# Design review of a nanobody against a Sphingomonadaceae sulfurtransferase

Target, a sulfurtransferase from Sphingomonadaceae: MFGFSRKPAHRDVSPVELQALLREGTAIVVDVREPNEFAAGHIPGARNLPLSRFDPAALPDAGGKALILSCAGGKRSAMALDRCAASKSSVDTHLAGGFGAWTSAGLPVEK

Starting nanobody, numbered sequentially along the chain: QVQLVETGGGLVQPGGSLRLSCTASGYPFRLYPMNWVRQAPGKGLEWLSGISWNGNITYYVDSVKGRFTISRDNAKNTLYLQMNSLQPDDTAVYFCARGPLYPGRGLPFSHWGQGTQVTVSS

In silico complex, binder last:
Amino acid sequence: MFGFSRKPAHRDVSPVELQALLREGTAIVVDVREPNEFAAGHIPGARNLPLSRFDPAALPDAGGKALILSCAGGKRSAMALDRCAASKSSVDTHLAGGFGAWTSAGLPVEK
Amino acid sequence: QVQLVETGGGLVQPGGSLRLSCTASGYPFRLYPMNWVRQAPGKGLEWLSGISWNGNITYYVDSVKGRFTISRDNAKNTLYLQMNSLQPDDTAVYFCARGPLYPGRGLPFSHWGQGTQVTVSS
């Protein structure tokens, strides 16, 4: 019974909720896609920390804002959140449906 | 606009119970940790209890542990405080307060309700 790690709950935000948080200045986005994906288009103001070399200690200081992870569809950001939990980071939030859901909602994109 | 409205206060005898409710509107309630705070007559604010966004982690000040239970229903945008074994020194105005999205350094509470009076008296 005690032989498995309990996976902490991930907090999902929708694209519209994330846009509202960004407009209020209460969140920042870290995109865990590879650099070529990020360069092709990303959420405005997002920073890139690819999952392939993701270290929770390298996450930027959010200054009291929510730090929200994003990827293409939600899978890679969920994996990054698992690494955050394993290293006792409080970062537990990612964009539901990732950048794909963001663009499908017609929200702004930066290159 | 963020609104938090407390209900369920009232007059109760020592040893009695009350359940407070806090109904939230104007923001995505399910994303925020929530807290209960009280202010007894002539006293400062006292933090009592907090709950994580999904309800999985709860915190209590020692004086209410075992007597008070914080909970939430994210589908109803409602925060609760079950108060048992009430005593006269629990008499206060009780407020719900929205915590920051991110635990850590920052303003402890961004928005507060108007409060609901709890009076414990023989």

All structures and outcomes described here are computed predictions, and none comes from an experiment.

Round 1. Mutating the binder from Y to F at position 32, in CDR1, is predicted to be beneficial for binding relative to the starting design. The tyrosine only grazes target L21, whereas the phenylalanine packs against both L21 and T26. Removing the hydroxyl plausibly lets the ring settle on the leucine side chain and the threonine methyl group. The gain comes even though binder L31 loses its packing with target R11, and binder L101 its packing with target L21. The F32 variant becomes the baseline, the design on which further mutations are made and judged.

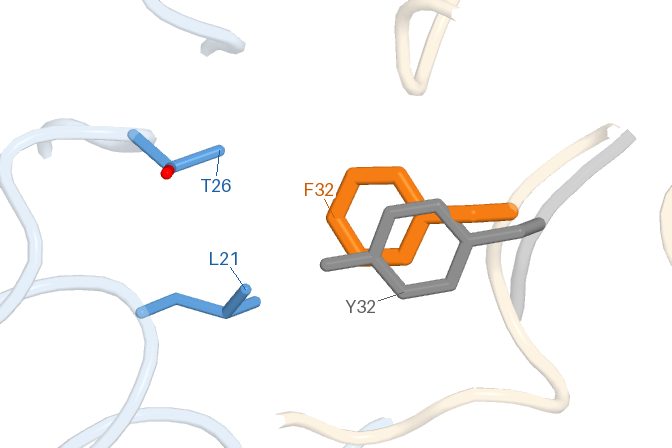
Y to F at position 32, with the old side chain in gray, the new one in orange, and target L21 and T26 in blue. Throughout, dashed lines are the polar contacts of just the one model drawn; the text goes by what most predictions agree on, which may be fewer bonds.

Round 2. With L to W at position 101, in CDR3, the binder's predicted hold on the target is far looser than the baseline's. The leucine rests against target A66 while its backbone hydrogen-bonds to target R11. The tryptophan variant has no reliable placement, which suggests that the indole is too large to fit beside these strand residues. L101 stays.

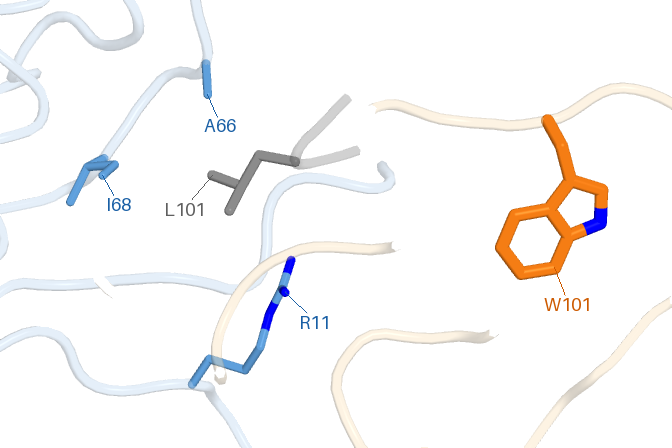
L to W at position 101, with the variant overlaid on the baseline pose beside target R11, A66 and I68.

Round 3. If L is changed to E at position 31, in CDR1, binding is expected to be much poorer. The leucine packs against target V13 and makes a backbone hydrogen bond to target R11, but with glutamate no dependable complex emerges. A carboxylate would probably have to shed water to sit against the valine, and target E17 nearby could repel it. The baseline keeps L31.

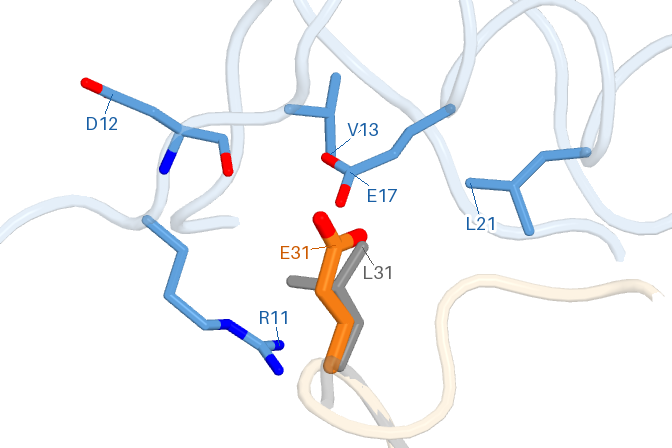
L to E at position 31, overlaid on the baseline pose with target R11, D12, V13, E17 and L21.

Round 4. The variant with L to F at position 31 is predicted to bind far less avidly than the baseline. Its pose is uncertain, so nothing can be said to replace the leucine's contacts with target R11 and V13. Since phenylalanine is also nonpolar, the likely problem is size and shape: a rigid, flat ring may not fit where a branched chain does. The mutation is set aside.

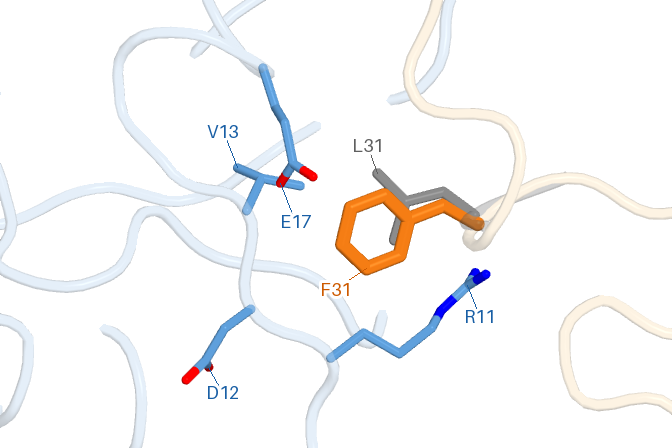
L to F at position 31, overlaid on the baseline pose with target R11, D12, V13 and E17.

Round 5. After G to T at position 104, in CDR3, the binder is predicted to hold the target more tightly than the baseline does. Neither residue makes a lasting contact with the target. The changes appear elsewhere, as binder L31 gains packing against target R11 and E17, and binder L101 against R11. Threonine allows fewer backbone conformations than glycine, so it may steady the loop and help the contacting residues seat. T104 joins F32 in the baseline.

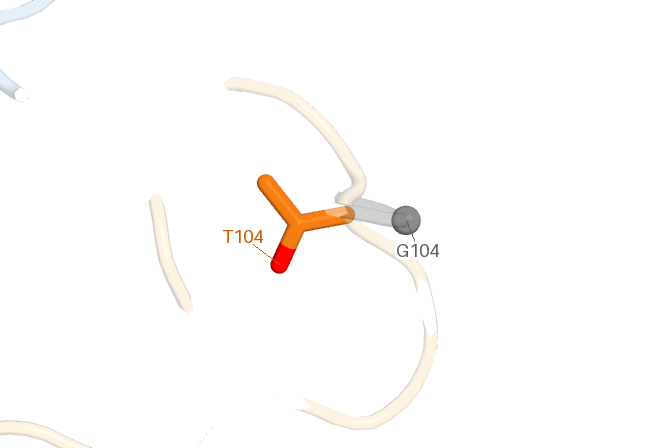
G to T at position 104, with no target residue close enough to be drawn.

Round 6. The predicted affinity with H to Y at position 111, in CDR3, roughly equals that of the baseline. The histidine only brushes target E24, and the tyrosine does the same. Exchanging one polar ring for another seems to matter little at such a marginal contact. H111 is retained.

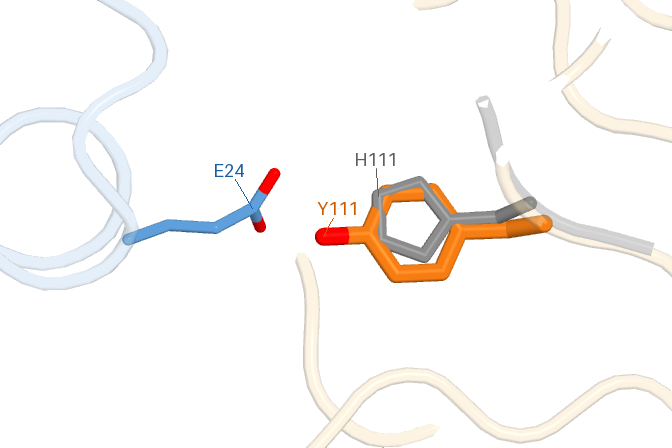
H to Y at position 111, beside target E24.

Round 7. Mutating L to W at position 31 is predicted to be highly detrimental to binding relative to the baseline. The leucine now lies against target R11, V13 and E17, where a strand meets a helix, and keeps its backbone hydrogen bond to R11. The tryptophan variant cannot be placed with confidence. As with phenylalanine, the inference is that this space does not accept a bulky ring. L31 stays.

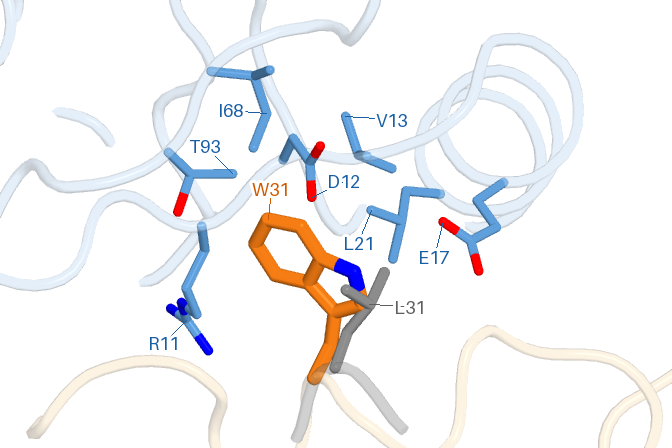
L to W at position 31, with target residues including R11, V13, E17, L21 and I68.

Round 8. Judged against the baseline, the variant with H to N at position 111 has a looser predicted hold. The histidine's glancing contact with target E24 disappears, the asparagine finds no stable partner, and the binder adopts a different pose. So light a contact hardly explains the loss. Because tyrosine is tolerated, a ring here may help support the shape of CDR3. The baseline is unchanged.

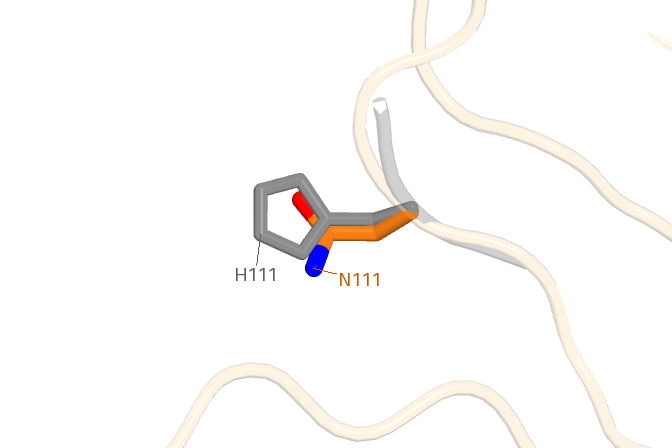
H to N at position 111, with the baseline binder overlaid on the new pose and no target residue near enough to draw.

Round 9. If L is changed to N at position 31, binding is expected to be far poorer. The asparagine keeps the backbone hydrogen bond to target R11 and adds a hydrogen bond to the backbone of target D12, while binder R30 gains a salt bridge with D12. However, the leucine's packing against target R11, V13 and E17 is gone. The new polar contacts, which must compete with water, apparently cannot repay that loss. The mutation is not kept.

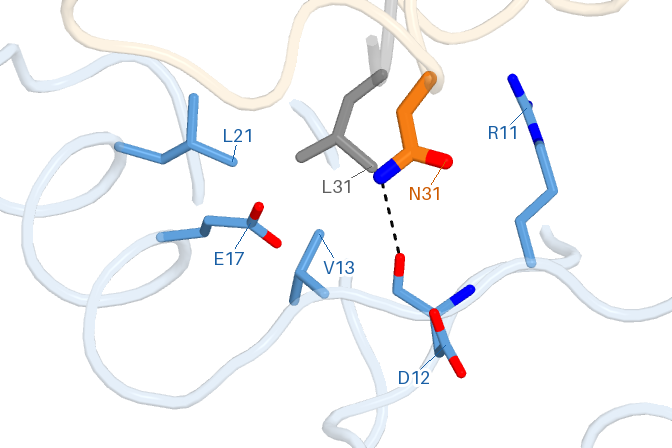
L to N at position 31, with target R11, D12, V13, E17 and L21.

Round 10. The variant with Y to I at position 102, in CDR3, is predicted to bind less avidly than the baseline. The tyrosine spreads across target A66, L67, S90, V91 and T93, and hydrogen-bonds to T93 and the backbone of L67. Isoleucine retains only the A66 contact, probably because it has neither the reach nor a polar tip. Next to it, binder L101 trades target I68 for L21. Y102 stays.

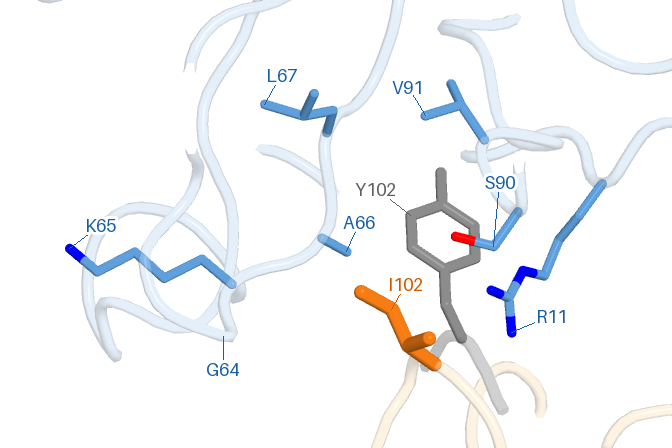
Y to I at position 102, with target residues including A66, L67, S90 and V91.

Round 11. After L to S at position 31, the binder is expected to hold the target much more loosely than the baseline does. No trustworthy pose is found for the variant. Serine is small and polar, and presumably cannot fill the space that leucine occupies among target R11, V13 and E17. Avoiding bulk is therefore not enough at this position, and the baseline keeps its leucine.

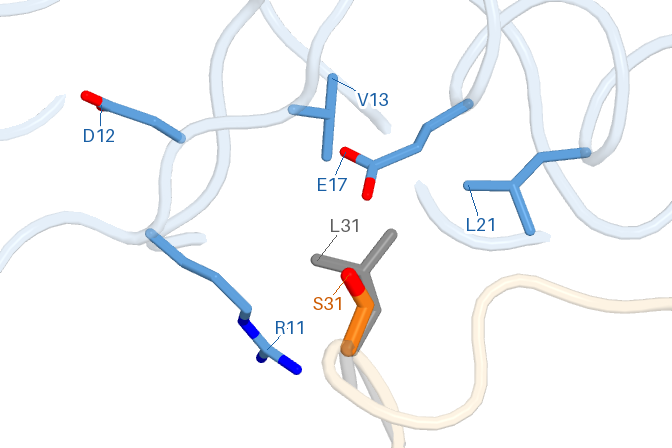
L to S at position 31, overlaid on the baseline pose with target R11, D12, V13, E17 and L21.

Round 12. The predicted affinity with Y to F at position 102 trails that of the baseline by a wide margin. The ring still lies against target A66, L67, S90 and V91, but it loses its packing with T93 and the hydrogen bonds to T93 and the L67 backbone. Binder L101 also loses target I68. Both replacements for Y102 lack the hydroxyl, which points to that group as an anchor. The contacts do not explain why phenylalanine fares worse than isoleucine. Y102 is retained.

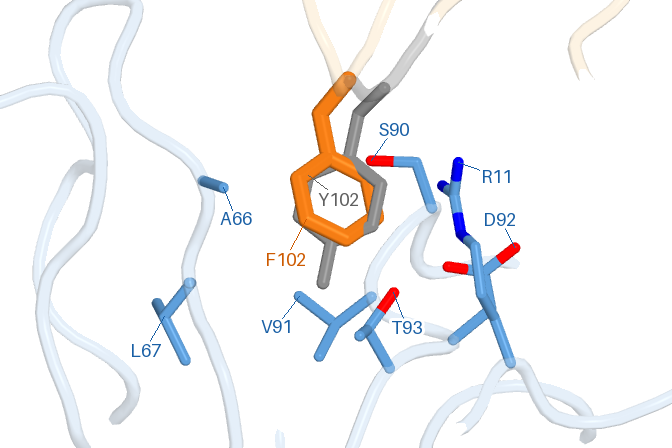
Y to F at position 102, with target residues including A66, L67, S90, V91 and T93.

Round 13. Mutating W to E at position 53, in CDR2, is predicted to be very harmful to binding relative to the baseline. The tryptophan packs against target R11, and the glutamate variant has no convincing pose. A negative charge might seem a natural partner for arginine, but the result suggests that this one is better served by a broad aromatic face to lie against. W53 stays.

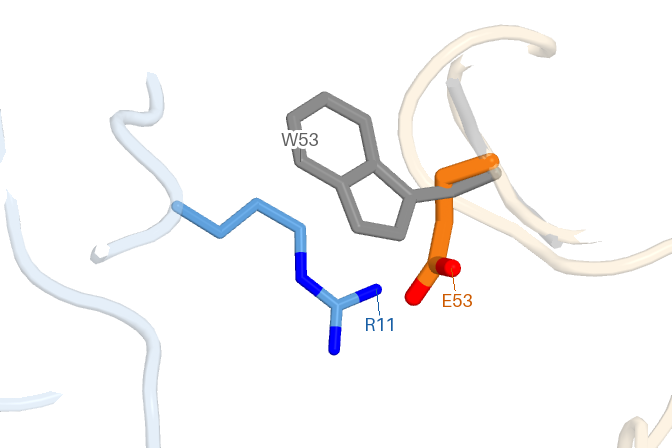
W to E at position 53, overlaid on the baseline pose beside target R11.

Round 14. With L to D at position 101, the modelled hold on the target is far looser than the baseline's. Here the leucine contacts target R11, A66 and I68 and makes its backbone hydrogen bond to R11. With aspartate, the binder's position is unresolved. A short, charged side chain is probably a poor match for the alanine and isoleucine, even with an arginine close by. The mutation is dropped.

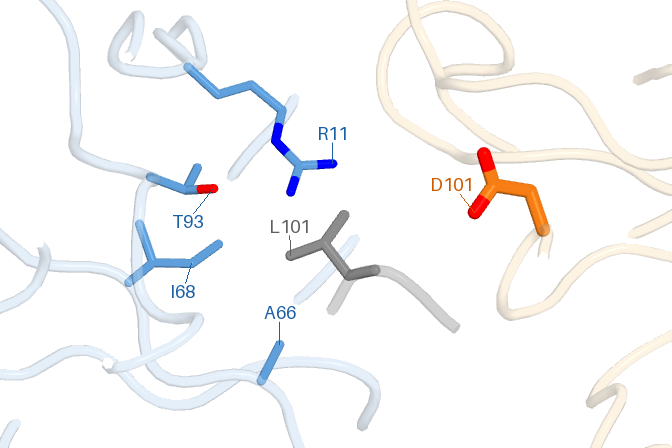
L to D at position 101, overlaid on the baseline pose with target R11, A66, I68 and T93.

Round 15. If L to W at position 101 is made again, now with T104 present, binding is expected to be poorer than the baseline's. This time the binder takes a different pose, in which the tryptophan has no consistent contact with the target. The leucine's packing with target R11, A66 and I68 is lost, along with its backbone hydrogen bond. This again suggests a site too tight for an indole, and L101 remains.

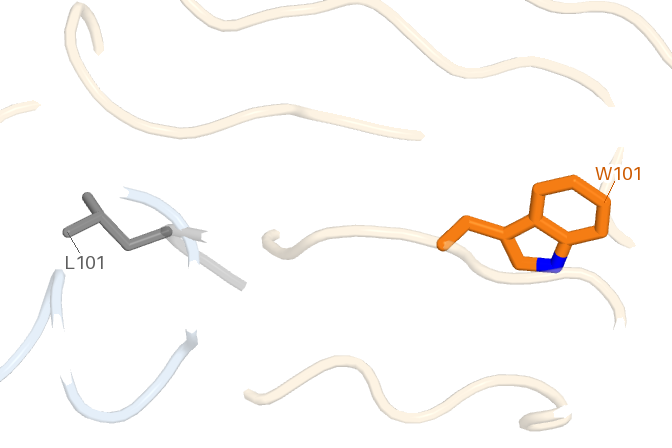
L to W at position 101, with the baseline binder overlaid on the new pose and no target residue near enough to draw.

Round 16. The variant with P to D at position 108, in CDR3, is predicted to bind more avidly than the baseline. Neither the proline nor the aspartate stays in touch with the target, so the contacts do not explain the gain. Replacing proline may relieve a backbone constraint, or aspartate may better suit a position facing water. D108 joins F32 and T104 in the baseline.

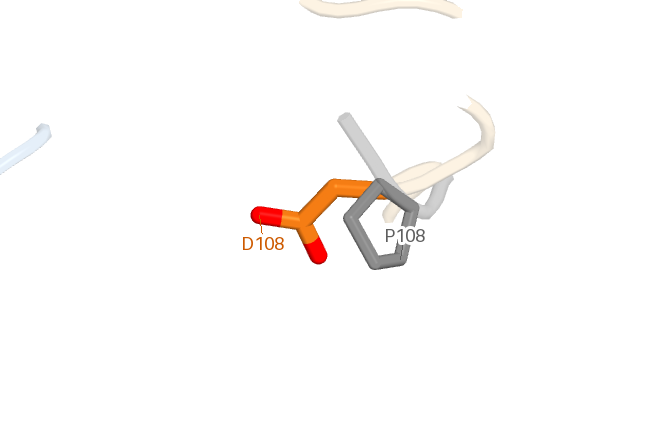
P to D at position 108, with no target residue close enough to be drawn.

Round 17. After W to Y at position 53, the binder is predicted to hold the target more loosely than the baseline does. The tryptophan lies against target R11, whereas the tyrosine meets target G64, K65 and A66 in a different pose. The smaller ring may cover the arginine too poorly to preserve the original arrangement, so aromatic character alone seems insufficient. W53 is kept.

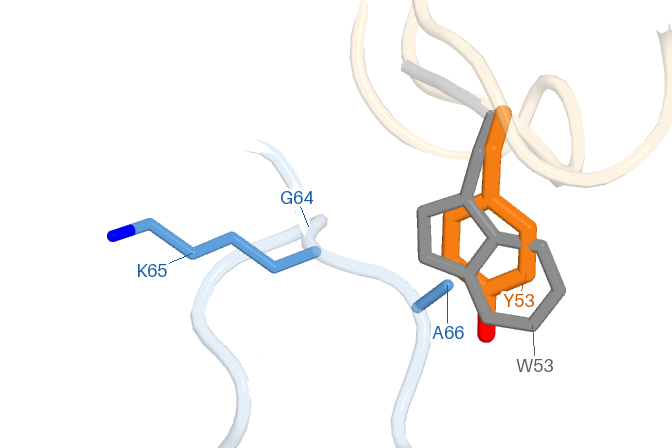
W to Y at position 53, with the baseline binder overlaid on the new pose beside target G64, K65 and A66.

The best design overall is the round 16 variant, which carries Y to F at position 32, G to T at position 104 and P to D at position 108. It is predicted to bind far better than the starting nanobody, and its interface is modelled with confidence.

Final design: QVQLVETGGGLVQPGGSLRLSCTASGYPFRLFPMNWVRQAPGKGLEWLSGISWNGNITYYVDSVKGRFTISRDNAKNTLYLQMNSLQPDDTAVYFCARGPLYPTRGLDFSHWGQGTQVTVSS

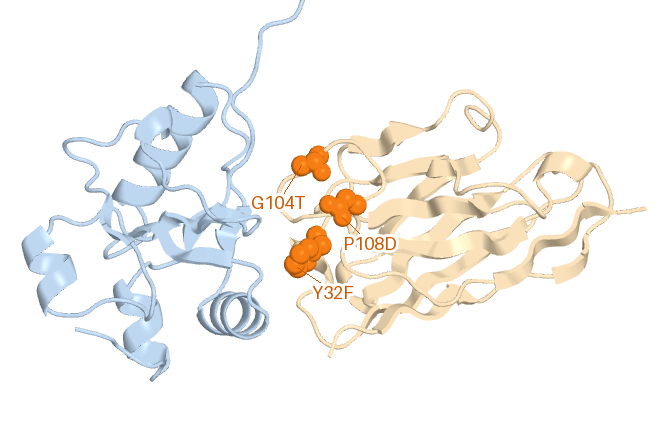
The whole final complex, with the target in pale blue, the binder in pale orange and the side chains that differ from the start as orange spheres.

Against this target, the predictions favor a binder that fits closely around target R11 and the neighboring nonpolar surface. Binder L31 and L101 both hydrogen-bond to R11 through their backbones. L31 packs against target R11, V13 and E17, and L101 against target A66 and I68. Both positions appear to need a medium-sized aliphatic side chain, as leucine outperforms every replacement tried. Binder position 53 favors tryptophan's broad ring against R11. Position 102 favors tyrosine, whose ring covers target A66, L67, S90 and V91 and whose hydroxyl can bond to T93 and the L67 backbone.

Along the target's helix, the predictions prefer phenylalanine to tyrosine at binder position 32, facing target L21 and the adjoining loop residue T26. Binder P28 packs against target E17 and L21, binder R30 pairs with target E17 and bonds to the D12 backbone, and binder R98 pairs with target E24, though no mutation tests these three. Away from close contact, CDR3 is predicted to do better with T104 and D108, and with histidine or tyrosine rather than asparagine at 111.

The predictions argue against large rings or acidic side chains at binder positions 31 and 101, small polar residues at 31, glutamate or a smaller ring at 53, and loss of the hydroxyl at 102. In particular, they do not favor giving up the packing around target R11 for an opposite charge or an extra hydrogen bond.